Student: The target is a C-CAP/cofactor C-like domain-containing protein from lamiids.

Target sequence: MAQNPGSLFQGLDLPGFQDRENEVMSMDFSKAGQDKTGGEFMLSDLRGCEVRLLGGVRALFVHKLKNCKVYVGPVTGSVLIEEAKGCVFLLASHQIRIHHATECDFYLRVRSRPIIEDSTGVRFAPYRLGYAGIERDLERANLCEESGYWANVDDFRWLRAV

Starting minibinder: MKKKKYKVSMSAKEIMKVAEEQLREVGYSEEDIDNKDLFYDVKKLPKGVIKKFVIHLPNTNSLFQLLLYKDGTYEFSELEQ

The predicted pose of the binder on its target:
């Protein structure tokens, strides 16, 4: 049963947006107070959607996104992306792991080198997201420093060549 | 085609600064430069290139690339669209 991140979180009482098409969806964690149960947030099976997650979350899981734009405030821990095609991501986190991304742009603020696997047509740029309170959110997540890791990515794909 | 030496451990901050300086040398305004999109492109690299950056200036719809070479030099050039 379910051996990918999005599938592992189905059936759990975990906040997220799942199985949507051509919608604009938003969540502001700073205004609701920190939601302890929403410390992990999931995006699954979205197509043509725009997603805005403002304020702090501890972890973000992304599974099966197509033609989406995802704008995320600081994530205090990790982001895991499993399968994304034609997407734009604005992500600030400590760690990021990307598997099966195709034709995606990533605007990143990270504390370690991003890890990518089995991805093609991906590009990386500095994180540029503006909303009221973002600087406080970055500070609380210990993400105020621009480390430069958006330009230093570990790509395991070519290790299989030959 | 201009080749210039860079420090061995050229950081992302230094790469951004070099790109901005090169754009100024071409003649772009500070507003155009501030609005640029600079992407680290991890696609297949030309021989001898260790990093490739693509720079888009939306105000003028201009496209540039910055190539960092193993031998410690870089190239900055406009791309034809």
């Amino acid at each position: 049963m379910a051996q990918n991140p999005g599938s592992l979180f189905q059936g759990l009482d975990l906040p997220g947006f799942q199985d949507r098409e051509n919608e604009v969806m938003s969540m502001d964690f700073s205004k609701a107070g920190q939601d302890k149960t929403g410390g992990e947030f999931m995006l699954s099976d979205l197509r043509g959607c725009e997603v805005r997650l403002l304020g702090g979350v501890r972890a973000l899981f992304v599974h099966k996104l197509k033609n989406c734009k995802v704008y995320v405030g600081p994530v205090t821990g990790s982001v895991l992306i499993e399968e994304a095609k034609g997407c734009v991501f604005l992500l600030a986190s400590h760690q990021i792991r990307i598997h099966h991304a195709t034709e995606c742009d990533f605007y990143l603020r990270v504390r370690s080198r991003p890890i990518i696997e089995d991805s093609t047509g991906v590009r990386f740029a500095p994180y540029r997201l503006g909303y009221a309170g973002i600087e406080r959110d970055l500070e609380r997540a210990n993400l105020c420093e621009e480390s430069g890791y958006w330009a230093n990515v570990d790509d395991f794909r070519w290790l299989r060549a030959v | 085609m201009k080749k210039k030496k860079y420090k061995v451990s050229m950081s992302a901050k230094e790469i951004m600064k070099v790109a901005e300086e090169q754009l100024r040398e071409v003649g772009y305004s500070e507003e155009d430069i501030d609005n640029k999109d600079l992407f680290y492109d991890v696609k297949k690299l030309p021989k001898g290139v260790i990093k490739k950056f693509v720079i888009h200036l939306p105000n003028t719809n201009s496209l540039f690339q910055l190539l960092l070479y193993k031998d410690g030099t870089y190239e900055f050039s406009e791309l034809e669209q």

Tutor: All structures and effects on binding here are computed estimates, untested by experiment.

Student: Were the binder to carry Tyr40→Phe, how would it fare against the starting design?

Tutor: It is predicted to do worse. Tyr40, on the binder's first strand, forms a backbone hydrogen bond with target Phe124 and rests its ring against Phe124, Trp150, Ala151 and Val153. Phenylalanine removes only the hydroxyl, yet the binder can no longer be placed reliably, so there are no new contacts to explain the loss. Tyr40 stays.

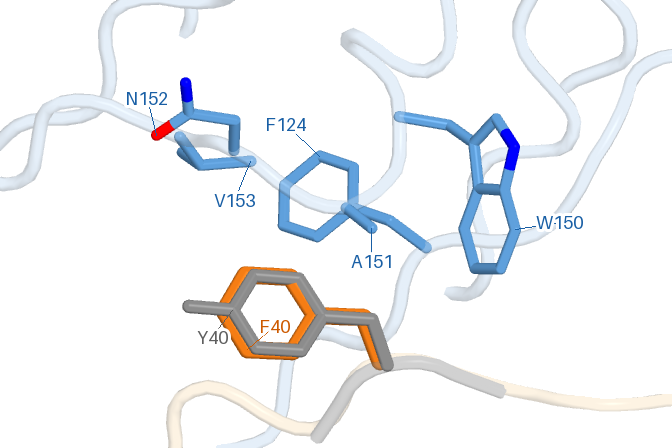
Binder Tyr40→Phe near target Phe124, Trp150, Ala151 and Val153, with the old side chain gray, the new one orange and target residues blue. Here and below, any dashes link polar atoms that lie close in one sampled model; the description keeps to bonds found in a majority of the models.

Student: How is binding affected by Ala12→Gly?

Tutor: Positively, according to the predictions. Ala12, in the binder's first helix, lies against target Gly148 and Trp150. Glycine gives up that packing but makes a backbone hydrogen bond with Gly148, while binder Lys13 gains contact with target Glu146. Removing the methyl group probably lets the two backbones approach more closely. This becomes the working design.

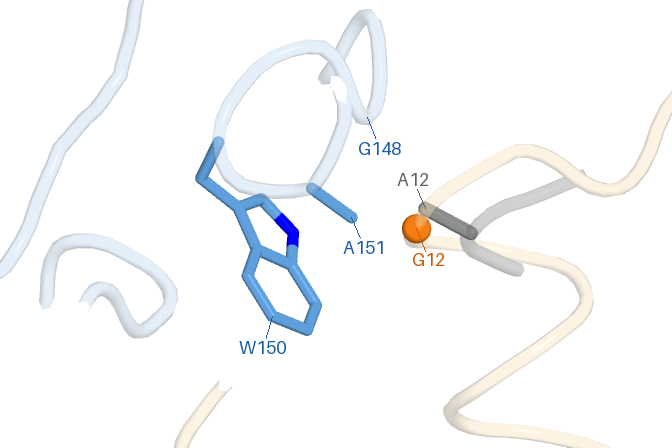
Binder Ala12→Gly beside target Gly148, Trp150 and Ala151.

Student: Can Met10→Asp/Ser11→Asn be regarded as beneficial for engaging the target?

Tutor: Yes, the predicted gain is large. The old residues, in the loop before that helix, only graze the target. Asp10 now hydrogen-bonds to target Asn152, including through backbone, while Asn11 bonds to Asn152 and the Ser147 backbone and lies against Gly148. Short polar side chains seem well matched to these exposed loop groups, though the credit can't be divided between them.

Elsewhere, binder Lys13 reaches target Ser147, binder Asp41 meets target Arg123, and binder Val42 forms a backbone hydrogen bond with target Val122. Binder Lys43 loses its links to target Ser119 and Asp155. Both substitutions join the working design.

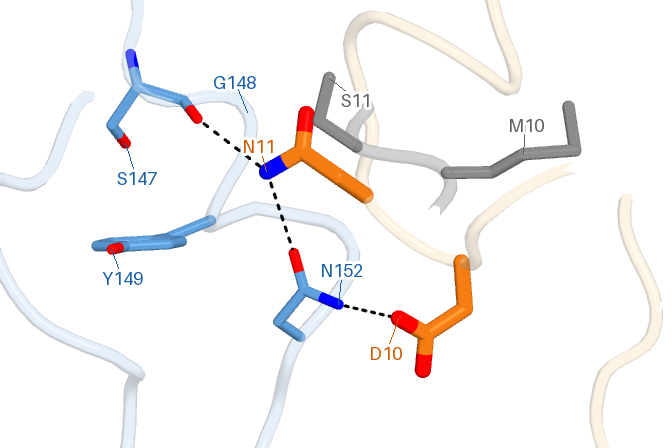
Binder Met10→Asp/Ser11→Asn with target Ser147, Gly148, Tyr149 and Asn152.

Student: How would Leu38→Asn/Asp41→Trp compare with the working design?

Tutor: It is expected to be far worse. On the binder's first strand, Leu38 covers target Trp150, whereas asparagine touches Pro126 instead. Trp41 still meets target Arg123, but without aspartate's complementary charge. The hydrogen bonds from binder Asn11 to target Asn152 and binder Val42 to target Val122 also disappear. Either substitution could be responsible, and neither is kept.

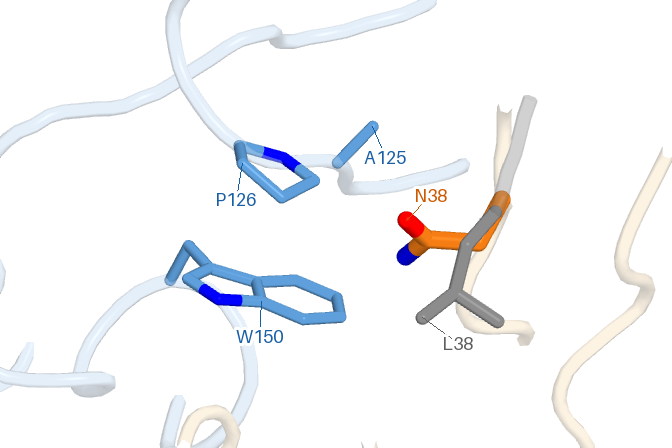
Binder Leu38→Asn near target Ala125, Pro126 and Trp150.

Student: What does Leu38→Phe alone do to binding?

Tutor: It lowers predicted binding. Phenylalanine keeps leucine's contact with target Trp150, and binder Lys13 gains a hydrogen bond to the target's Glu146 backbone, but binder Asn11 loses its bond to target Asn152. The larger, rigid ring may shift how the binder sits, suggesting that shape matters here as well as hydrophobicity. Leu38 stays.

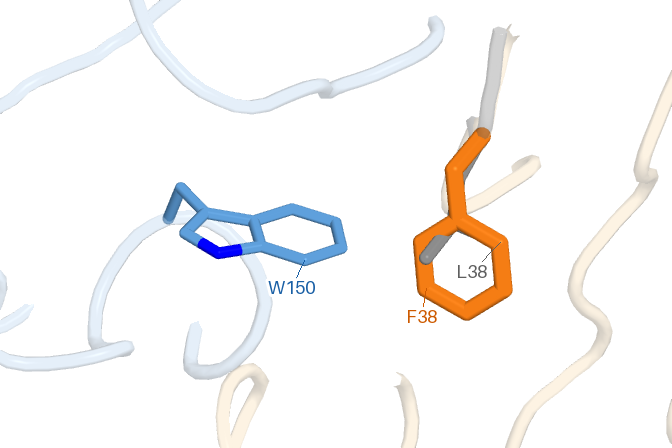
Binder Leu38→Phe beside target Trp150.

Student: Is Asn11→Arg/Phe39→Leu beneficial?

Tutor: No, it is modeled as detrimental. Arg11 leans on target Tyr149, abandoning asparagine's hydrogen bonds to Ser147 and Asn152. Phe39, on the first strand, spans target Asp105, Tyr107, Arg123 and Ala125, while leucine reaches only Arg123 and Ala125. Binder Asp37 gains a hydrogen bond to target Tyr107, but that apparently can't offset the losses at the edited sites. The working design is unchanged.

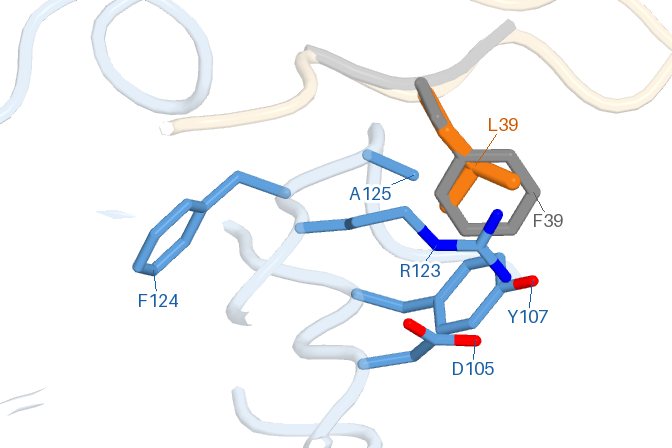
Binder Phe39→Leu near target Asp105, Tyr107, Arg123 and Ala125.

Student: Were the binder to carry Lys13→Ser/Phe39→Lys, how would it fare?

Tutor: Likely on par with the working design in predicted binding. Ser13 only brushes target Glu146, Ser147 and Gly148, where lysine makes firmer contact. Lys39 retains phenylalanine's contacts with target Asp105, Tyr107 and Arg123 and hydrogen-bonds to Tyr107, as does binder Asp37, but it puts a positive charge near Arg123.

Binder Asn11 also loses its bond to target Asn152, and binder Tyr40 leaves target Trp150. The gains and losses may cancel, and the pair is not adopted.

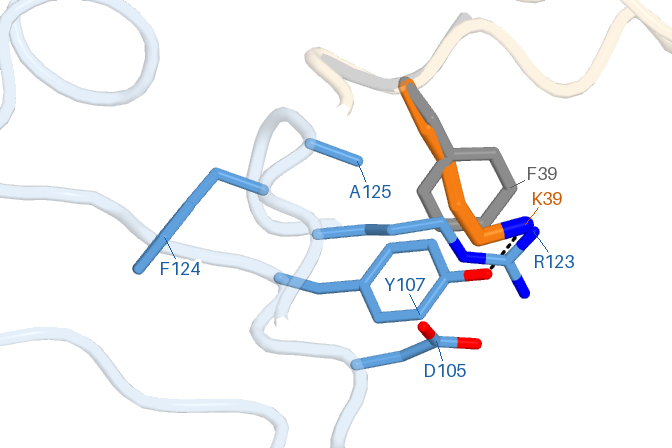
Binder Phe39→Lys with target Asp105, Tyr107 and Arg123.

Student: How is binding affected by Tyr40→Ile?

Tutor: Very negatively, in the predictions. Isoleucine keeps the backbone bond and packing with target Phe124 but loses tyrosine's contacts with Trp150, Ala151 and Val153. Binder Asn11's bond to target Asn152 goes too. A side chain that branches right next to the backbone seems unable to reach across this hydrophobic patch. Tyr40 remains.

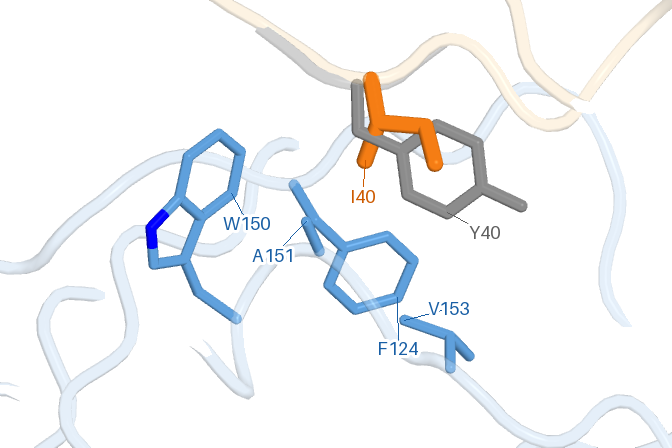
Binder Tyr40→Ile near target Phe124, Trp150, Ala151 and Val153.

Student: Can Leu38→Gln/Lys51→Tyr be considered helpful?

Tutor: No, predicted binding is far worse. The pair replaces the leucine against target Trp150 with a polar residue and removes Lys51, which reaches from the binder's second strand to hydrogen-bond with the target's Ala151 backbone. No dependable binding arrangement emerges, so the new contacts are unknown and neither substitution can be singled out. Both are dropped.

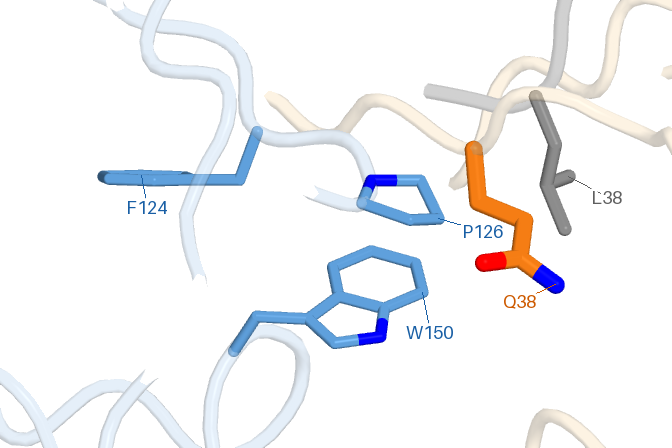
Binder Leu38→Gln near target Phe124, Pro126 and Trp150.

Student: How would a binder with Lys36→Met/Asp37→Ile fare?

Tutor: Likely worse than the working design, by the computed comparison. At loop position 36, lysine and methionine alike only skim target Arg128. Asp37, on the first strand, forms a salt bridge with that arginine, while isoleucine makes only glancing contact with it and target Tyr107. Losing the charge pair is the plausible cost, though it isn't tested alone. The original residues stay.

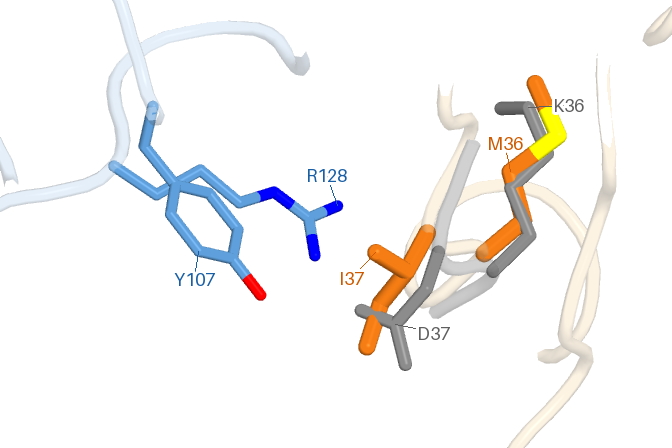
Binder Lys36→Met/Asp37→Ile beside target Tyr107 and Arg128.

Student: What happens to binding with Leu38→Ser/Phe39→Asp?

Tutor: It is predicted to fall sharply. Small polar residues replace both the leucine on target Trp150 and the ring spanning target Asp105, Tyr107, Arg123 and Ala125. The binder's position becomes too uncertain to read contacts from. Stripping so much nonpolar surface from adjacent strand positions is a reasonable explanation, and the pair is set aside.

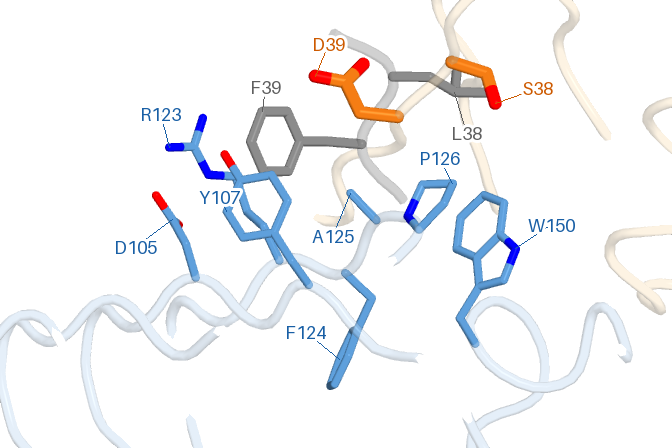
Binder Leu38→Ser/Phe39→Asp near target Asp105, Tyr107, Arg123, Ala125 and Trp150.

Student: Does Met16→Ile/Phe39→Tyr benefit the interaction?

Tutor: No, it is expected to weaken it. In the first helix, Ile16 keeps methionine's contact with target Pro126 and adds Trp150. Tyr39, however, holds only target Arg123 and Ala125, losing Asp105 and Tyr107. Binder Asn11 loses its bond to target Asn152, and binder Asp41 parts from target Arg123. The added hydroxyl may displace the ring, although Ile16 could contribute. Neither is carried forward.

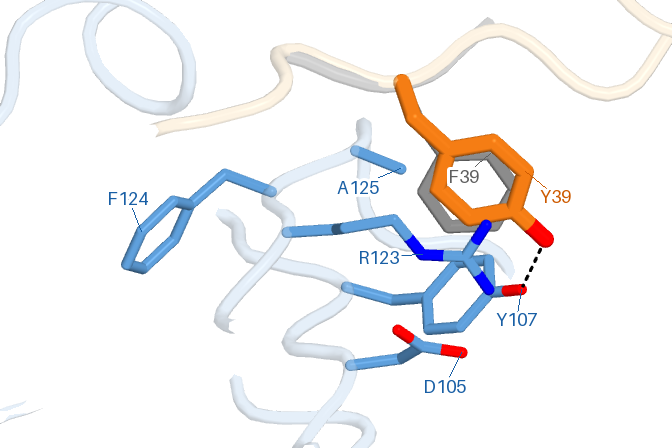
Binder Phe39→Tyr with target Asp105, Tyr107, Arg123 and Ala125.

Student: Were the binder to carry Asp41→Glu/His56→Glu, how would it compare?

Tutor: It is predicted to do better. Glu41 lies against target Arg123, as aspartate does. On the second strand, His56 has no consistent target contact, but Glu56 forms a salt bridge with Arg123. That new charge pair is the likeliest reason, though the substitutions aren't separated. Both enter the working design.

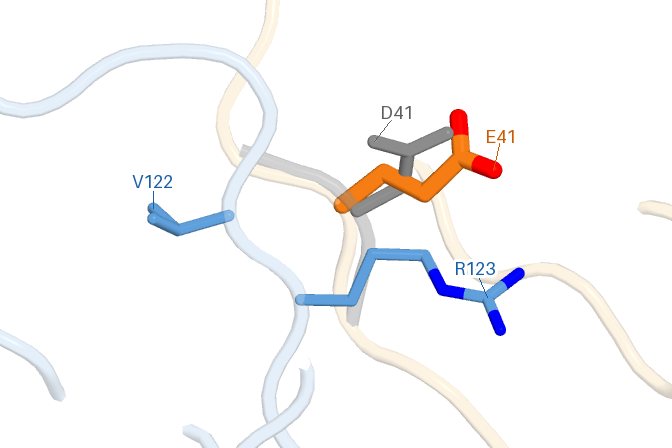
Binder Asp41→Glu beside target Val122 and Arg123.

Student: How is binding affected by Tyr40→Leu?

Tutor: Hardly at all, the predictions suggest. Leucine preserves the backbone bond with target Phe124 and the packing with Phe124, Ala151 and Val153. Contact with Trp150 is lost, as is binder Asp37's salt bridge to target Arg128. Branching farther out than isoleucine may let leucine cover more of the patch, though the working design has also changed since that step. Neither ring nor hydroxyl seems essential here, which leaves the phenylalanine result unexplained. With no gain, Tyr40 stays.

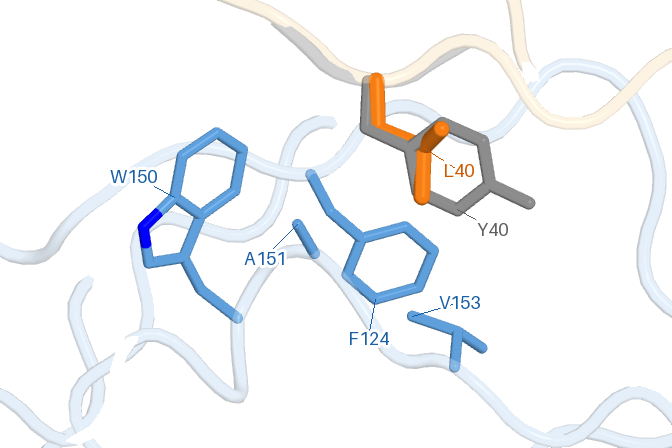
Binder Tyr40→Leu near target Phe124, Trp150, Ala151 and Val153.

Student: Can Tyr40→Leu/Ser62→Asp be regarded as beneficial?

Tutor: No, it is computed to be inconsequential. Leu40 again holds target Phe124, Ala151 and Val153 without Trp150, and this time binder Lys36 loses a backbone hydrogen bond to target Arg128. Position 62, on the third strand, has no lasting target contact as serine or aspartate, which fits its adding little to the previous step. The working design stands.

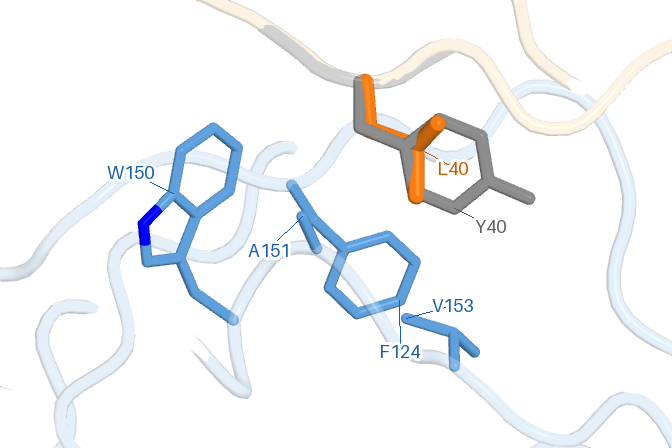
Binder Tyr40→Leu, from the variant also carrying Ser62→Asp, with target Phe124, Trp150, Ala151 and Val153.

Student: How would Met16→Glu/Phe64→Tyr fare?

Tutor: About the same as the working design in predicted binding. Glu16 only grazes target Pro126, which methionine rests against, so that contact appears to count for little. Position 64, on the third strand, makes no regular contact with either ring. The pair is not kept.

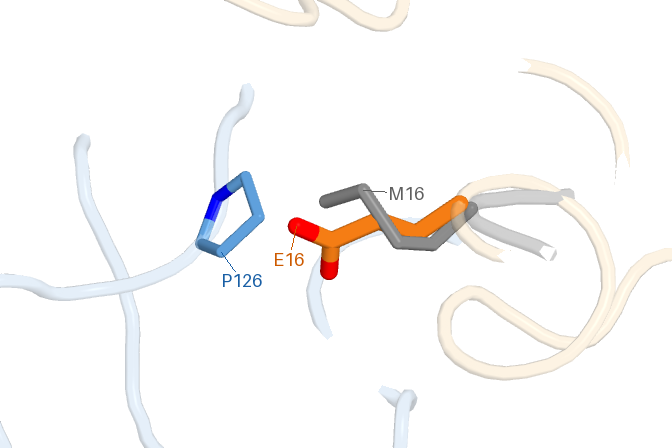
Binder Met16→Glu beside target Pro126.

Student: Which design is best overall?

Tutor: The one carrying Met10→Asp/Ser11→Asn/Ala12→Gly/Asp41→Glu/His56→Glu. It is predicted to bind far better than the starting design, and its interface is modeled with confidence.

Final sequence: MKKKKYKVSDNGKEIMKVAEEQLREVGYSEEDIDNKDLFYEVKKLPKGVIKKFVIELPNTNSLFQLLLYKDGTYEFSELEQ

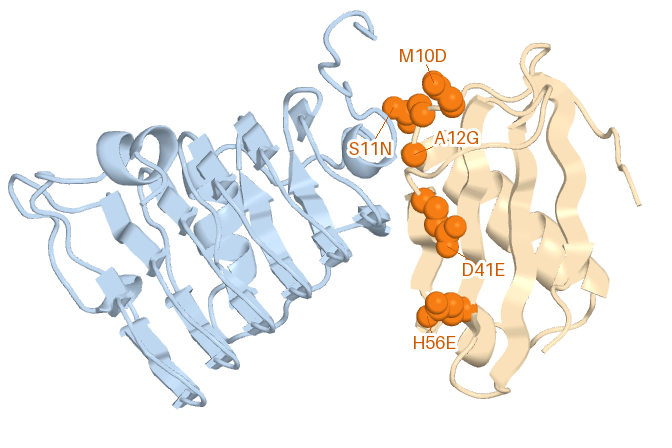
The final complex, with the target pale blue, the binder pale orange and side chains that differ from the start as orange spheres.

Student: So what does this target want from a binder?

Tutor: The predictions favor a strand that bonds through its backbone to target Val122 and Phe124, using binder positions 42 and 40. Along it, they favor leucine at 38 against target Trp150, phenylalanine at 39 reaching target Asp105 and Tyr107, and tyrosine or leucine at 40 over target Phe124, Ala151 and Val153. Binder Lys51 and Phe53 also engage the target around Ala151, though neither is tested alone.

At the target's loops from Ser147 to Asn152, they favor short hydrogen-bonding residues, Asp10 and Asn11, followed by Gly12 for a close approach. They also favor acidic partners for the target's arginines: binder Asp37 for Arg128, and Glu41 and Glu56 for Arg123. Binder positions 13, 16, 62 and 64 look more forgiving.

The predictions argue against isoleucine or phenylalanine at 40 and phenylalanine at 38. Combinations that make 38 polar, put leucine, tyrosine or aspartate at 39, or remove Asn11 or Asp37 also fare worse, so those are best avoided.